# Shaping a nanobody against cellular retinoic acid-binding protein 1

The target is cellular retinoic acid-binding protein 1 from Parachela, a small protein that carries retinoic acid inside cells. The site spans a largely hydrophobic helix and the neighbouring loops and strands.

Target sequence: MADITGTYKLTSSEHFDDYLKAVGVNFILRKLATTVESATVEITKNGEEYTIKTTTAVKSAEIKFKLGEPFTEHTMDGRDVETTFTLEGNLLKQVQHDIKGGFDSFSDREFNGDELITTMRCKDAVAVRKYKKE

Starting nanobody, 118 residues: QVQLVESGGGLVQAGGSLRLSCAASGSISSFDVVGWYRQAPGKERELVAAIIRLKGRTYYADSVKGRFTISRDNAKNTVYLQMNSLKPEDTAVYYCAAANFDDIESYWGQGTQVTVSS

Predicted structure:
Amino acid sequence: MADITGTYKLTSSEHFDDYLKAVGVNFILRKLATTVESATVEITKNGEEYTIKTTTAVKSAEIKFKLGEPFTEHTMDGRDVETTFTLEGNLLKQVQHDIKGGFDSFSDREFNGDELITTMRCKDAVAVRKYKKE
Amino acid sequence: QVQLVESGGGLVQAGGSLRLSCAASGSISSFDVVGWYRQAPGKERELVAAIIRLKGRTYYADSVKGRFTISRDNAKNTVYLQMNSLKPEDTAVYYCAAANFDDIESYWGQGTQVTVSS
Repeated sequence: MADITGTYKLTSSEHFDDYLKAVGVNFILRKLATTVESATVEITKNGEEYTIKTTTAVKSAEIKFKLGEPFTEHTMDGRDVETTFTLEGNLLKQVQHDIKGGFDSFSDREFNGDELITTMRCKDAVAVRKYKKE
Repeated sequence: QVQLVESGGGLVQAGGSLRLSCAASGSISSFDVVGWYRQAPGKERELVAAIIRLKGRTYYADSVKGRFTISRDNAKNTVYLQMNSLKPEDTAVYYCAAANFDDIESYWGQGTQVTVSS
């Protein structure tokens, strides 16, 4: 399995407003997030437990998980979801199921050397956010 | 149930200054984000400036950075936008806005017109 640990900083973002709209983020917060495009993703591992800390201009969040084990996540966009992470080679897949049976959302993270490409999907929205490892 | 009311808009020559005020009917300090947005004819509403409650950080759109300053007075439940070195491109309706991260609700004022003549 690939070593995904490191610190990654956002370098480009495409269609993120579409994704935020699809997951129900209000206009005020969507436009703030897409105007102030700053994000740092820190990934660490201790034994079998991963930690992902995401810091943006407006908010930070930290999640801890083991691969294949569902957990309850309070998303940065404000939802409570059941989340499972799997790692397939260099692709970290995240599936989020609304605990009340609403819509699902997905984030796939591809780690290619110094580059992280995150594809975020919900309904018909597809956002692509690219990061550079520090 | 919070009402936001803007004032201070008007007509001003390019290079001039205006100060917008936004009075809130409730406590402005309780919102995660308070800010100013603007909408020019035929364009999407866009962020101008915001104050984030977390650590009191301020953010500005690139087009206004260095010219505009957002501030707030919690005792008066008021948010201000000081606009200096105004350009014709700043012509828009300016809206006061407030939101919380975990809330689907957003709160908007009625808007105040700013017109910058060349």

Residues are numbered sequentially along each chain, not by an antibody scheme. All structures and outcomes here are model predictions, so experiments might tell a different story. Each variant is built on, and compared with, the best design so far: the working design.

## 1. L54E and F101Y

The binder's Leu54, in CDR2, has no steady contact, while Phe101, in CDR3, rests against target Leu29, Val58 and Lys59. With both swapped, predicted affinity is essentially unchanged, so the starting design stays. Tyr101 keeps those partners and hydrogen-bonds to Val58's backbone, but binder Asp102 loses its bond to target His74, perhaps offsetting that. Glu54 only grazes the surface.

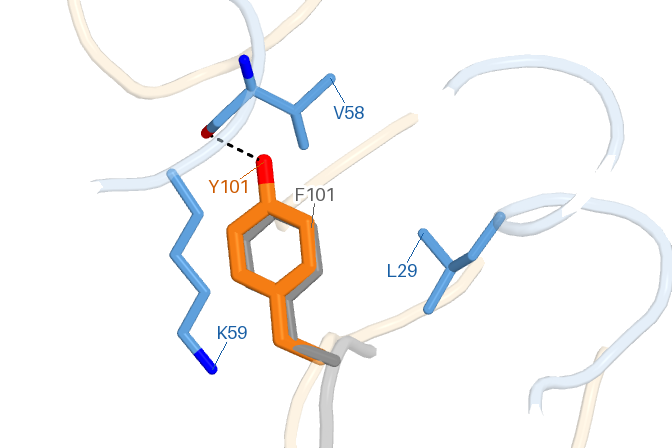
F101Y, with the old side chain gray, the new one orange, and target Leu29, Val58 and Lys59 blue. In every panel, a dashed line is a polar contact in that particular model; the discussion ignores those that don't recur across predictions.

## 2. A50F and A97L

Two binder alanines grow: Ala50, which brushes target Leu32, and Ala97, which sits against Ile28. The variant ranks worse. Phe50 reaches Leu32 and Val36, but Leu97 hardly meets Ile28, and binder Tyr37 loses its hydrogen bond to Ile28's backbone. The added bulk may unseat the helix.

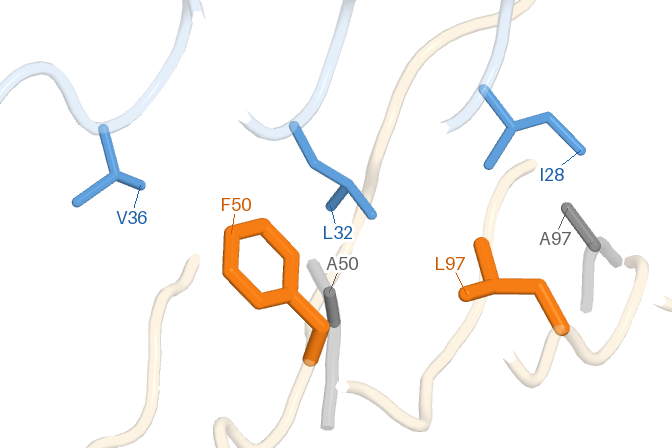
A50F and A97L beside target Ile28, Leu32 and Val36.

## 3. D103E

Binder Asp103 hydrogen-bonds through its backbone to target Asn26. Lengthening it by one carbon leaves the ranking about the same. Glu103 only skims Asn26, while binder Ile52 gains contact with target Leu32. Keeping the charge may explain the tolerance.

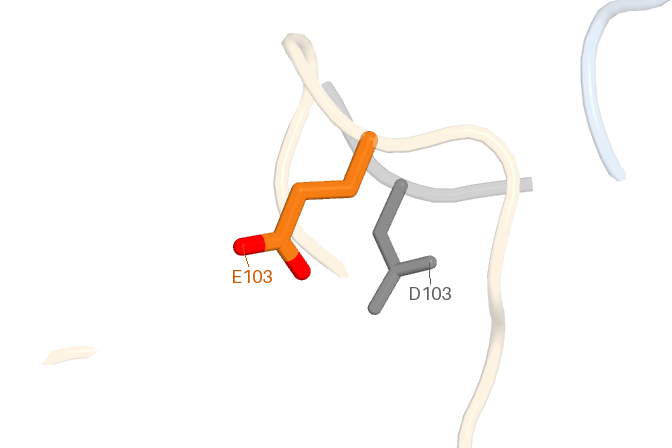
D103E, with no target residue near enough to draw.

## 4. I52Y and S106M

The binder's Ile52 leans on target Val58, and Ser106 on Asn26 and Ile28. Enlarging both gives a far poorer predicted binder. The model cannot settle on a placement, leaving no contacts to interpret. Crowding at either position is a plausible cause.

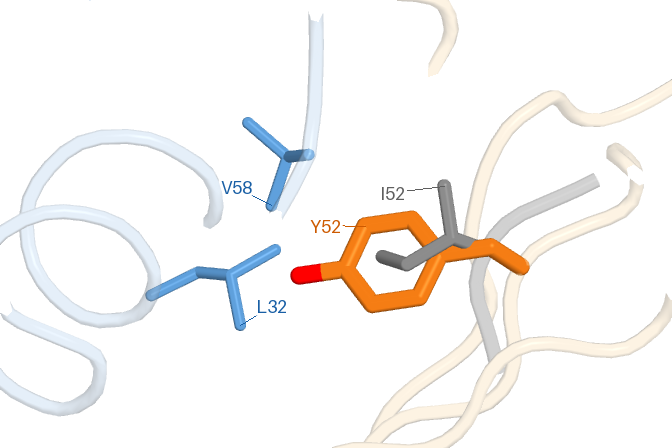
I52Y, overlaid on the working design's pose, near target Leu32 and Val58.

## 5. F101L

Leucine replaces the binder's aromatic ring that lies against target Leu29, Val58 and Lys59. Predicted affinity increases, and this becomes the working design.

Leu101 keeps Leu29 and Lys59, leaves Val58 and reaches Val25 and Met76. Binder Asp32 now meets Val58 and forms a salt bridge with Lys59. A smaller, branched side chain probably fits between the helix and loops better than a flat ring does.

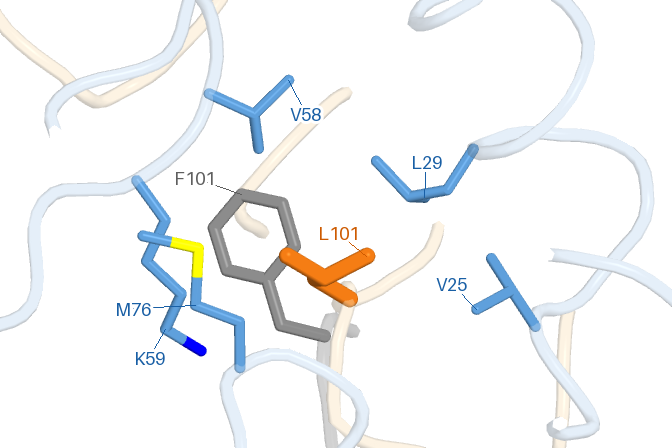
F101L among target Val25, Leu29, Val58, Lys59 and Met76.

## 6. I52M and L54F

In the working design, Ile52 contacts target Leu32, and Leu54 lies against Val58 and Lys59. This pair of swaps is expected to make a weaker binder. Met52 adds Val58 and Phe54 keeps leucine's partners, but binder Asp32 loses both Val58 and its salt bridge. The new side chains may displace CDR1 from that patch.

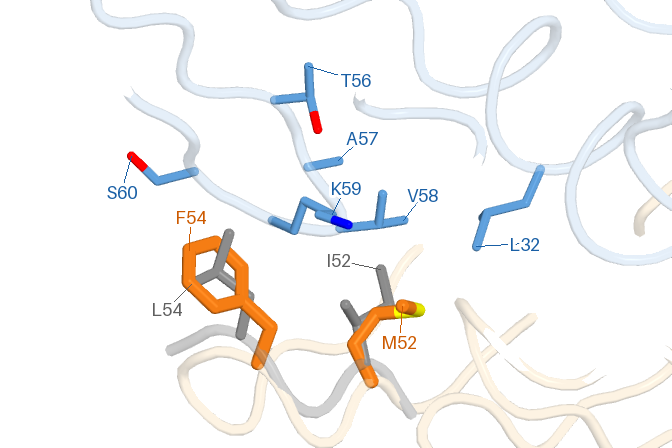
I52M and L54F near target Leu32, Val58 and Lys59.

## 7. A97I and D102E

Binder Ala97 touches target Ile28, while Asp102 pairs with Lys59. The variant ranks about level and is not kept. Ile97 holds Ile28, and Glu102 retains the salt bridge while reaching His74, Asp77 and Gly78. However, the framework loses interactions with target Ile28, Lys31 and Thr35, so gains on one side may be paid for along the helix.

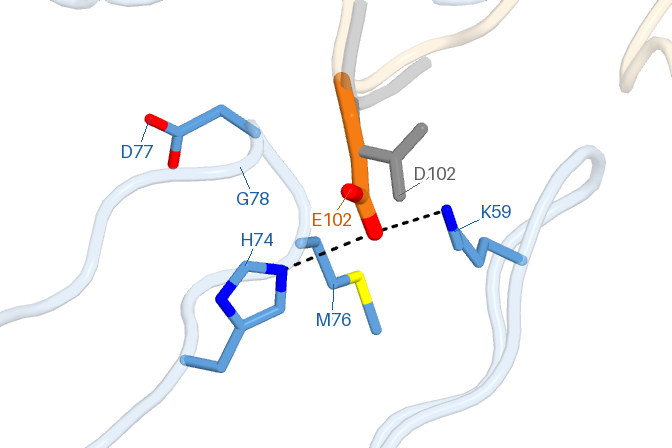
D102E beside target Lys59, His74, Asp77 and Gly78.

## 8. I104K

Binder Ile104, which only brushes target Gly24 and Asn26, becomes lysine. By the model, the variant is more likely to bind, and I104K joins F101L in the working design.

Lys104 makes no lasting target contact. Binder Ala99 gains target Leu29, but Asp102 loses its salt bridge and Arg53 approaches the similarly charged target Lys59. These contacts do not explain the gain; perhaps an exposed position simply suits a charged residue.

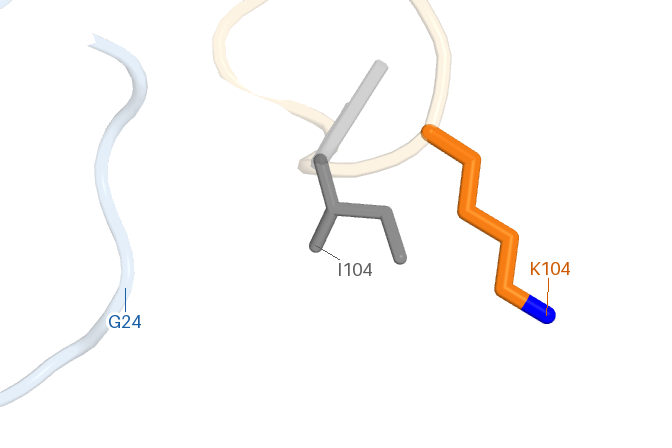
I104K near target Gly24.

## 9. N100Y and L101Y

The backbone of binder Asn100 bonds to target Asn26, and Leu101 nestles among Val25, Leu29, Lys59, Met76 and Asp77. With tyrosine at both, predicted affinity decreases. Tyr100 drops the backbone bond, and Tyr101 trades Val25, Met76 and Asp77 for Val58. That resembles the original phenylalanine's arrangement, though either swap could be responsible.

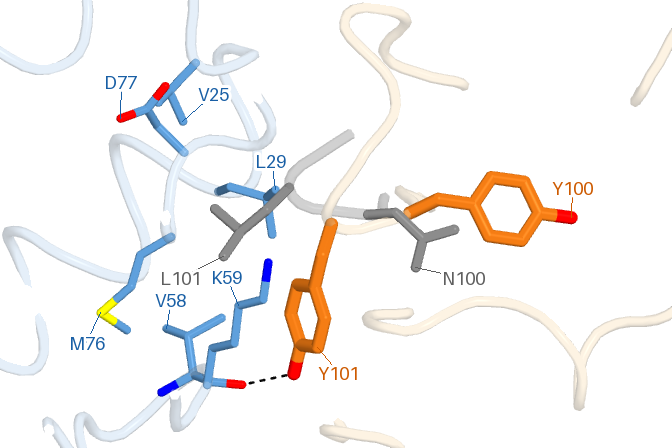
N100Y and L101Y near target Val25, Leu29, Val58 and Met76.

## 10. D103Q

Binder Asp103 now has no steady partner on the target. Replacing it with neutral glutamine yields a poorer predicted binder. Gln103 touches Val25 and bonds to the backbones of Asn26 and Asp77, yet binder Leu101 loses Met76 and Asp32 loses its salt bridge. The new bonds may pull CDR3 out of position, or the missing charge may matter.

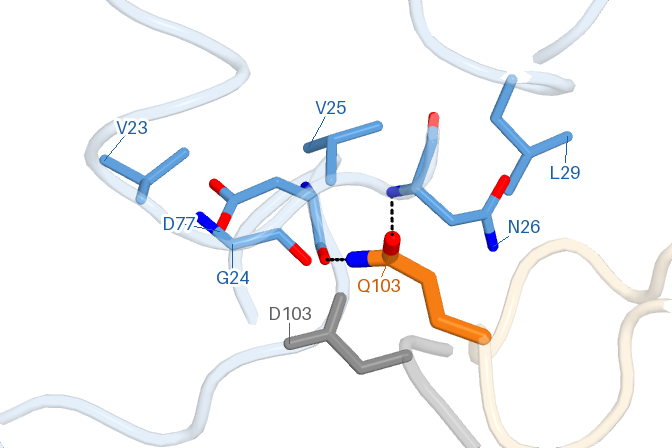
D103Q beside target Val25, Asn26 and Asp77.

## 11. L54H

Histidine takes over from binder Leu54, which rests on target Val58 and Lys59. Predicted affinity holds steady, and leucine stays. His54 keeps both partners and adds Ser60. Target Lys59 switches its salt bridge from binder Asp32 to Asp102, possibly an even exchange.

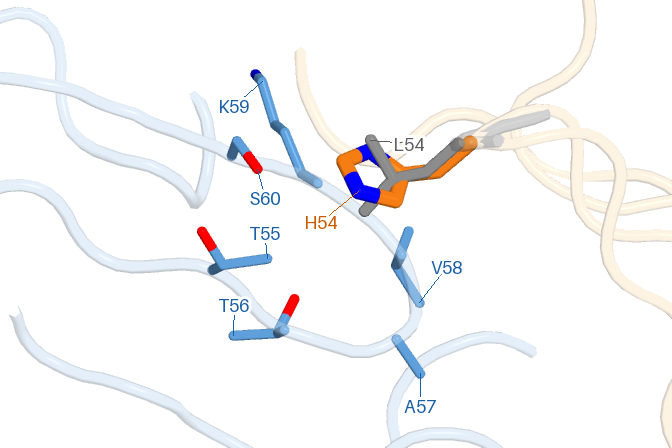
L54H along target Thr55 to Ser60.

## 12. L101W

The largest side chain replaces binder Leu101 amid target Val25, Leu29, Lys59, Met76 and Asp77. The result ranks worse. Trp101 keeps most partners but exchanges Met76 for Val58, and binder Asp32's salt bridge disappears. Like phenylalanine and tyrosine, it misses Met76, suggesting that rings cannot settle as leucine does.

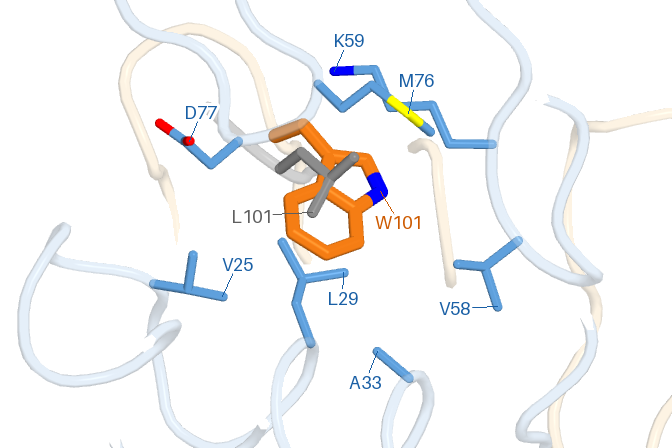
L101W among target Val25, Leu29, Val58, Lys59 and Met76.

## 13. L54I

Binder Leu54, still against target Val58 and Lys59, changes to its isomer. The model finds this variant less likely to bind. Ile54 scarcely reaches Val58, and Lys59 again switches from binder Asp32 to Asp102. Histidine tolerated that switch, so the likelier cause is lost packing, as isoleucine branches closer to the backbone.

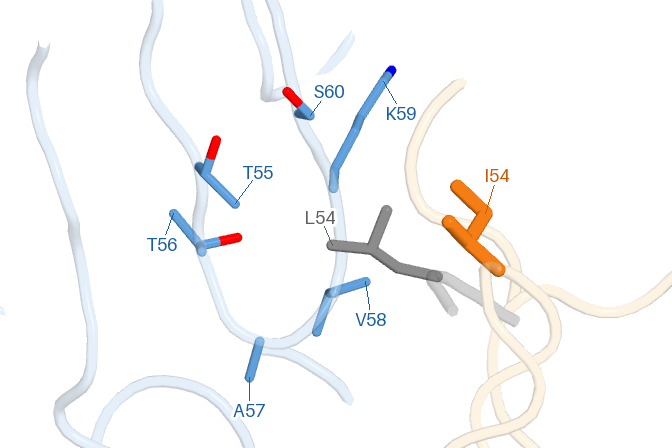
L54I along target Thr55 to Ser60.

## 14. A99W and L101W

Binder Ala99 sits against target Ile28 and Leu29, and Leu101 fills the space by Val25 and Met76. With two tryptophans, the variant ranks far worse. No reliable pose emerges. Since L101W alone costs less, Trp99 probably adds a collision with the helix.

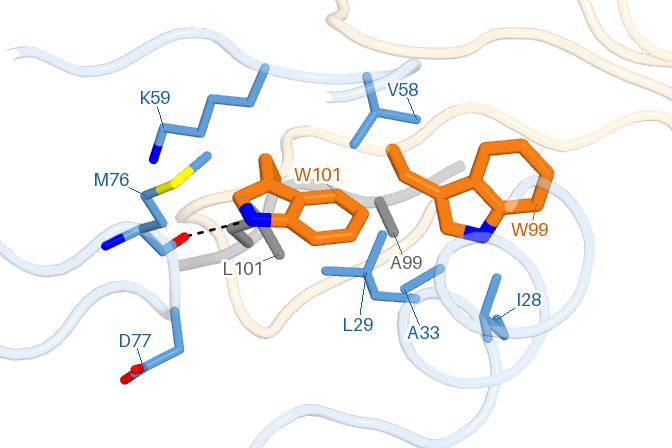
A99W and L101W near target Ile28, Leu29, Val58 and Met76.

## 15. S106D

Binder Ser106, touching target Asn26, becomes aspartate. Predicted affinity decreases. Asp106 adds contact with Ile28 and a hydrogen bond to Phe27's backbone, while binder Tyr37 loses target Lys31. Stripping water from a charge beside this hydrophobic helix may cost more than the bond returns.

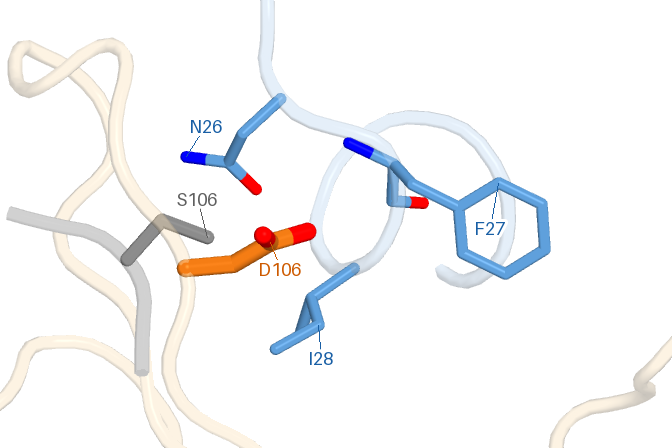
S106D beside target Asn26, Phe27 and Ile28.

## 16. L54Q and A99G

Binder Leu54 lies on target Val58 and Lys59, and Ala99 on Ile28 and Leu29. The double swap is expected to give a stronger binder and becomes the working design.

Gln54 preserves leucine's packing while hydrogen-bonding to the backbones of Thr56 and Ser60 and to Ser60's side chain. Gly99 only grazes the helix, but binder Val33 gains Ile28 and Tyr37 gains Phe27. Glutamine may satisfy exposed polar groups while glycine lets the helix settle, though their contributions cannot be separated.

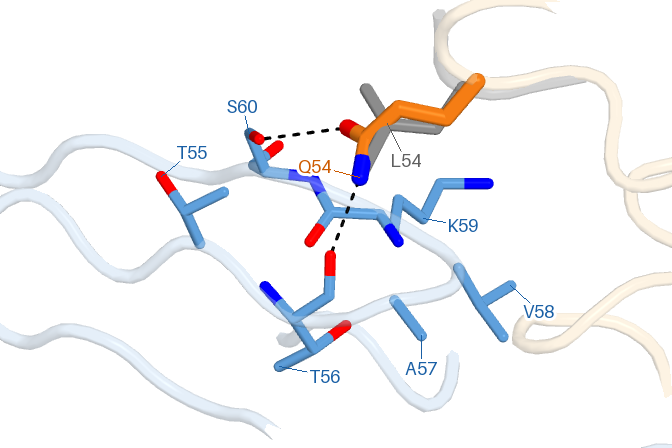
L54Q beside target Thr56, Val58, Lys59 and Ser60.

## The final design

The best design carries L54Q, A99G, F101L and I104K, and is a far better predicted binder than the starting nanobody, with a confidently modelled interface.

Final sequence: QVQLVESGGGLVQAGGSLRLSCAASGSISSFDVVGWYRQAPGKERELVAAIIRQKGRTYYADSVKGRFTISRDNAKNTVYLQMNSLKPEDTAVYYCAAGNLDDKESYWGQGTQVTVSS

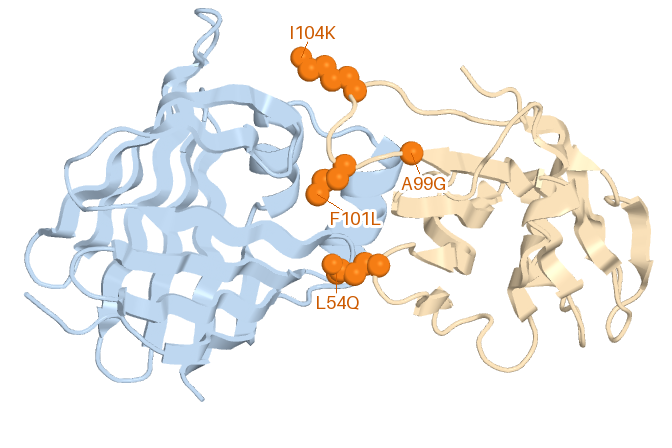
The final complex, with the target pale blue, the binder pale orange and the changed side chains as orange spheres.

## What this target wants

The predictions favor a hydrophobic cradle for the target helix. Binder Val33, Tyr37, Leu47, Ile52 and Trp108 cover target Phe27, Ile28, Leu29 and Leu32, while CDR3 backbone groups bond to Asn26. Small residues at binder positions 97, 99 and 106 appear safest, although isoleucine at 97 is tolerated alongside D102E.

At binder position 101, the model prefers leucine, reaching target Val25 and Met76, to aromatic rings. Position 54 does best with glutamine, tested together with Gly99, which combines packing on Val58 and Lys59 with hydrogen bonds. Binder Asp32 supplies an acidic partner for Lys59. At the rim, lysine is favored over isoleucine at 104, and an acid over glutamine at 103.

The predictions argue against large side chains facing the helix, aspartate at 106 and isoleucine at 54. They also caution against chasing extra contacts, which often come at the expense of existing ones.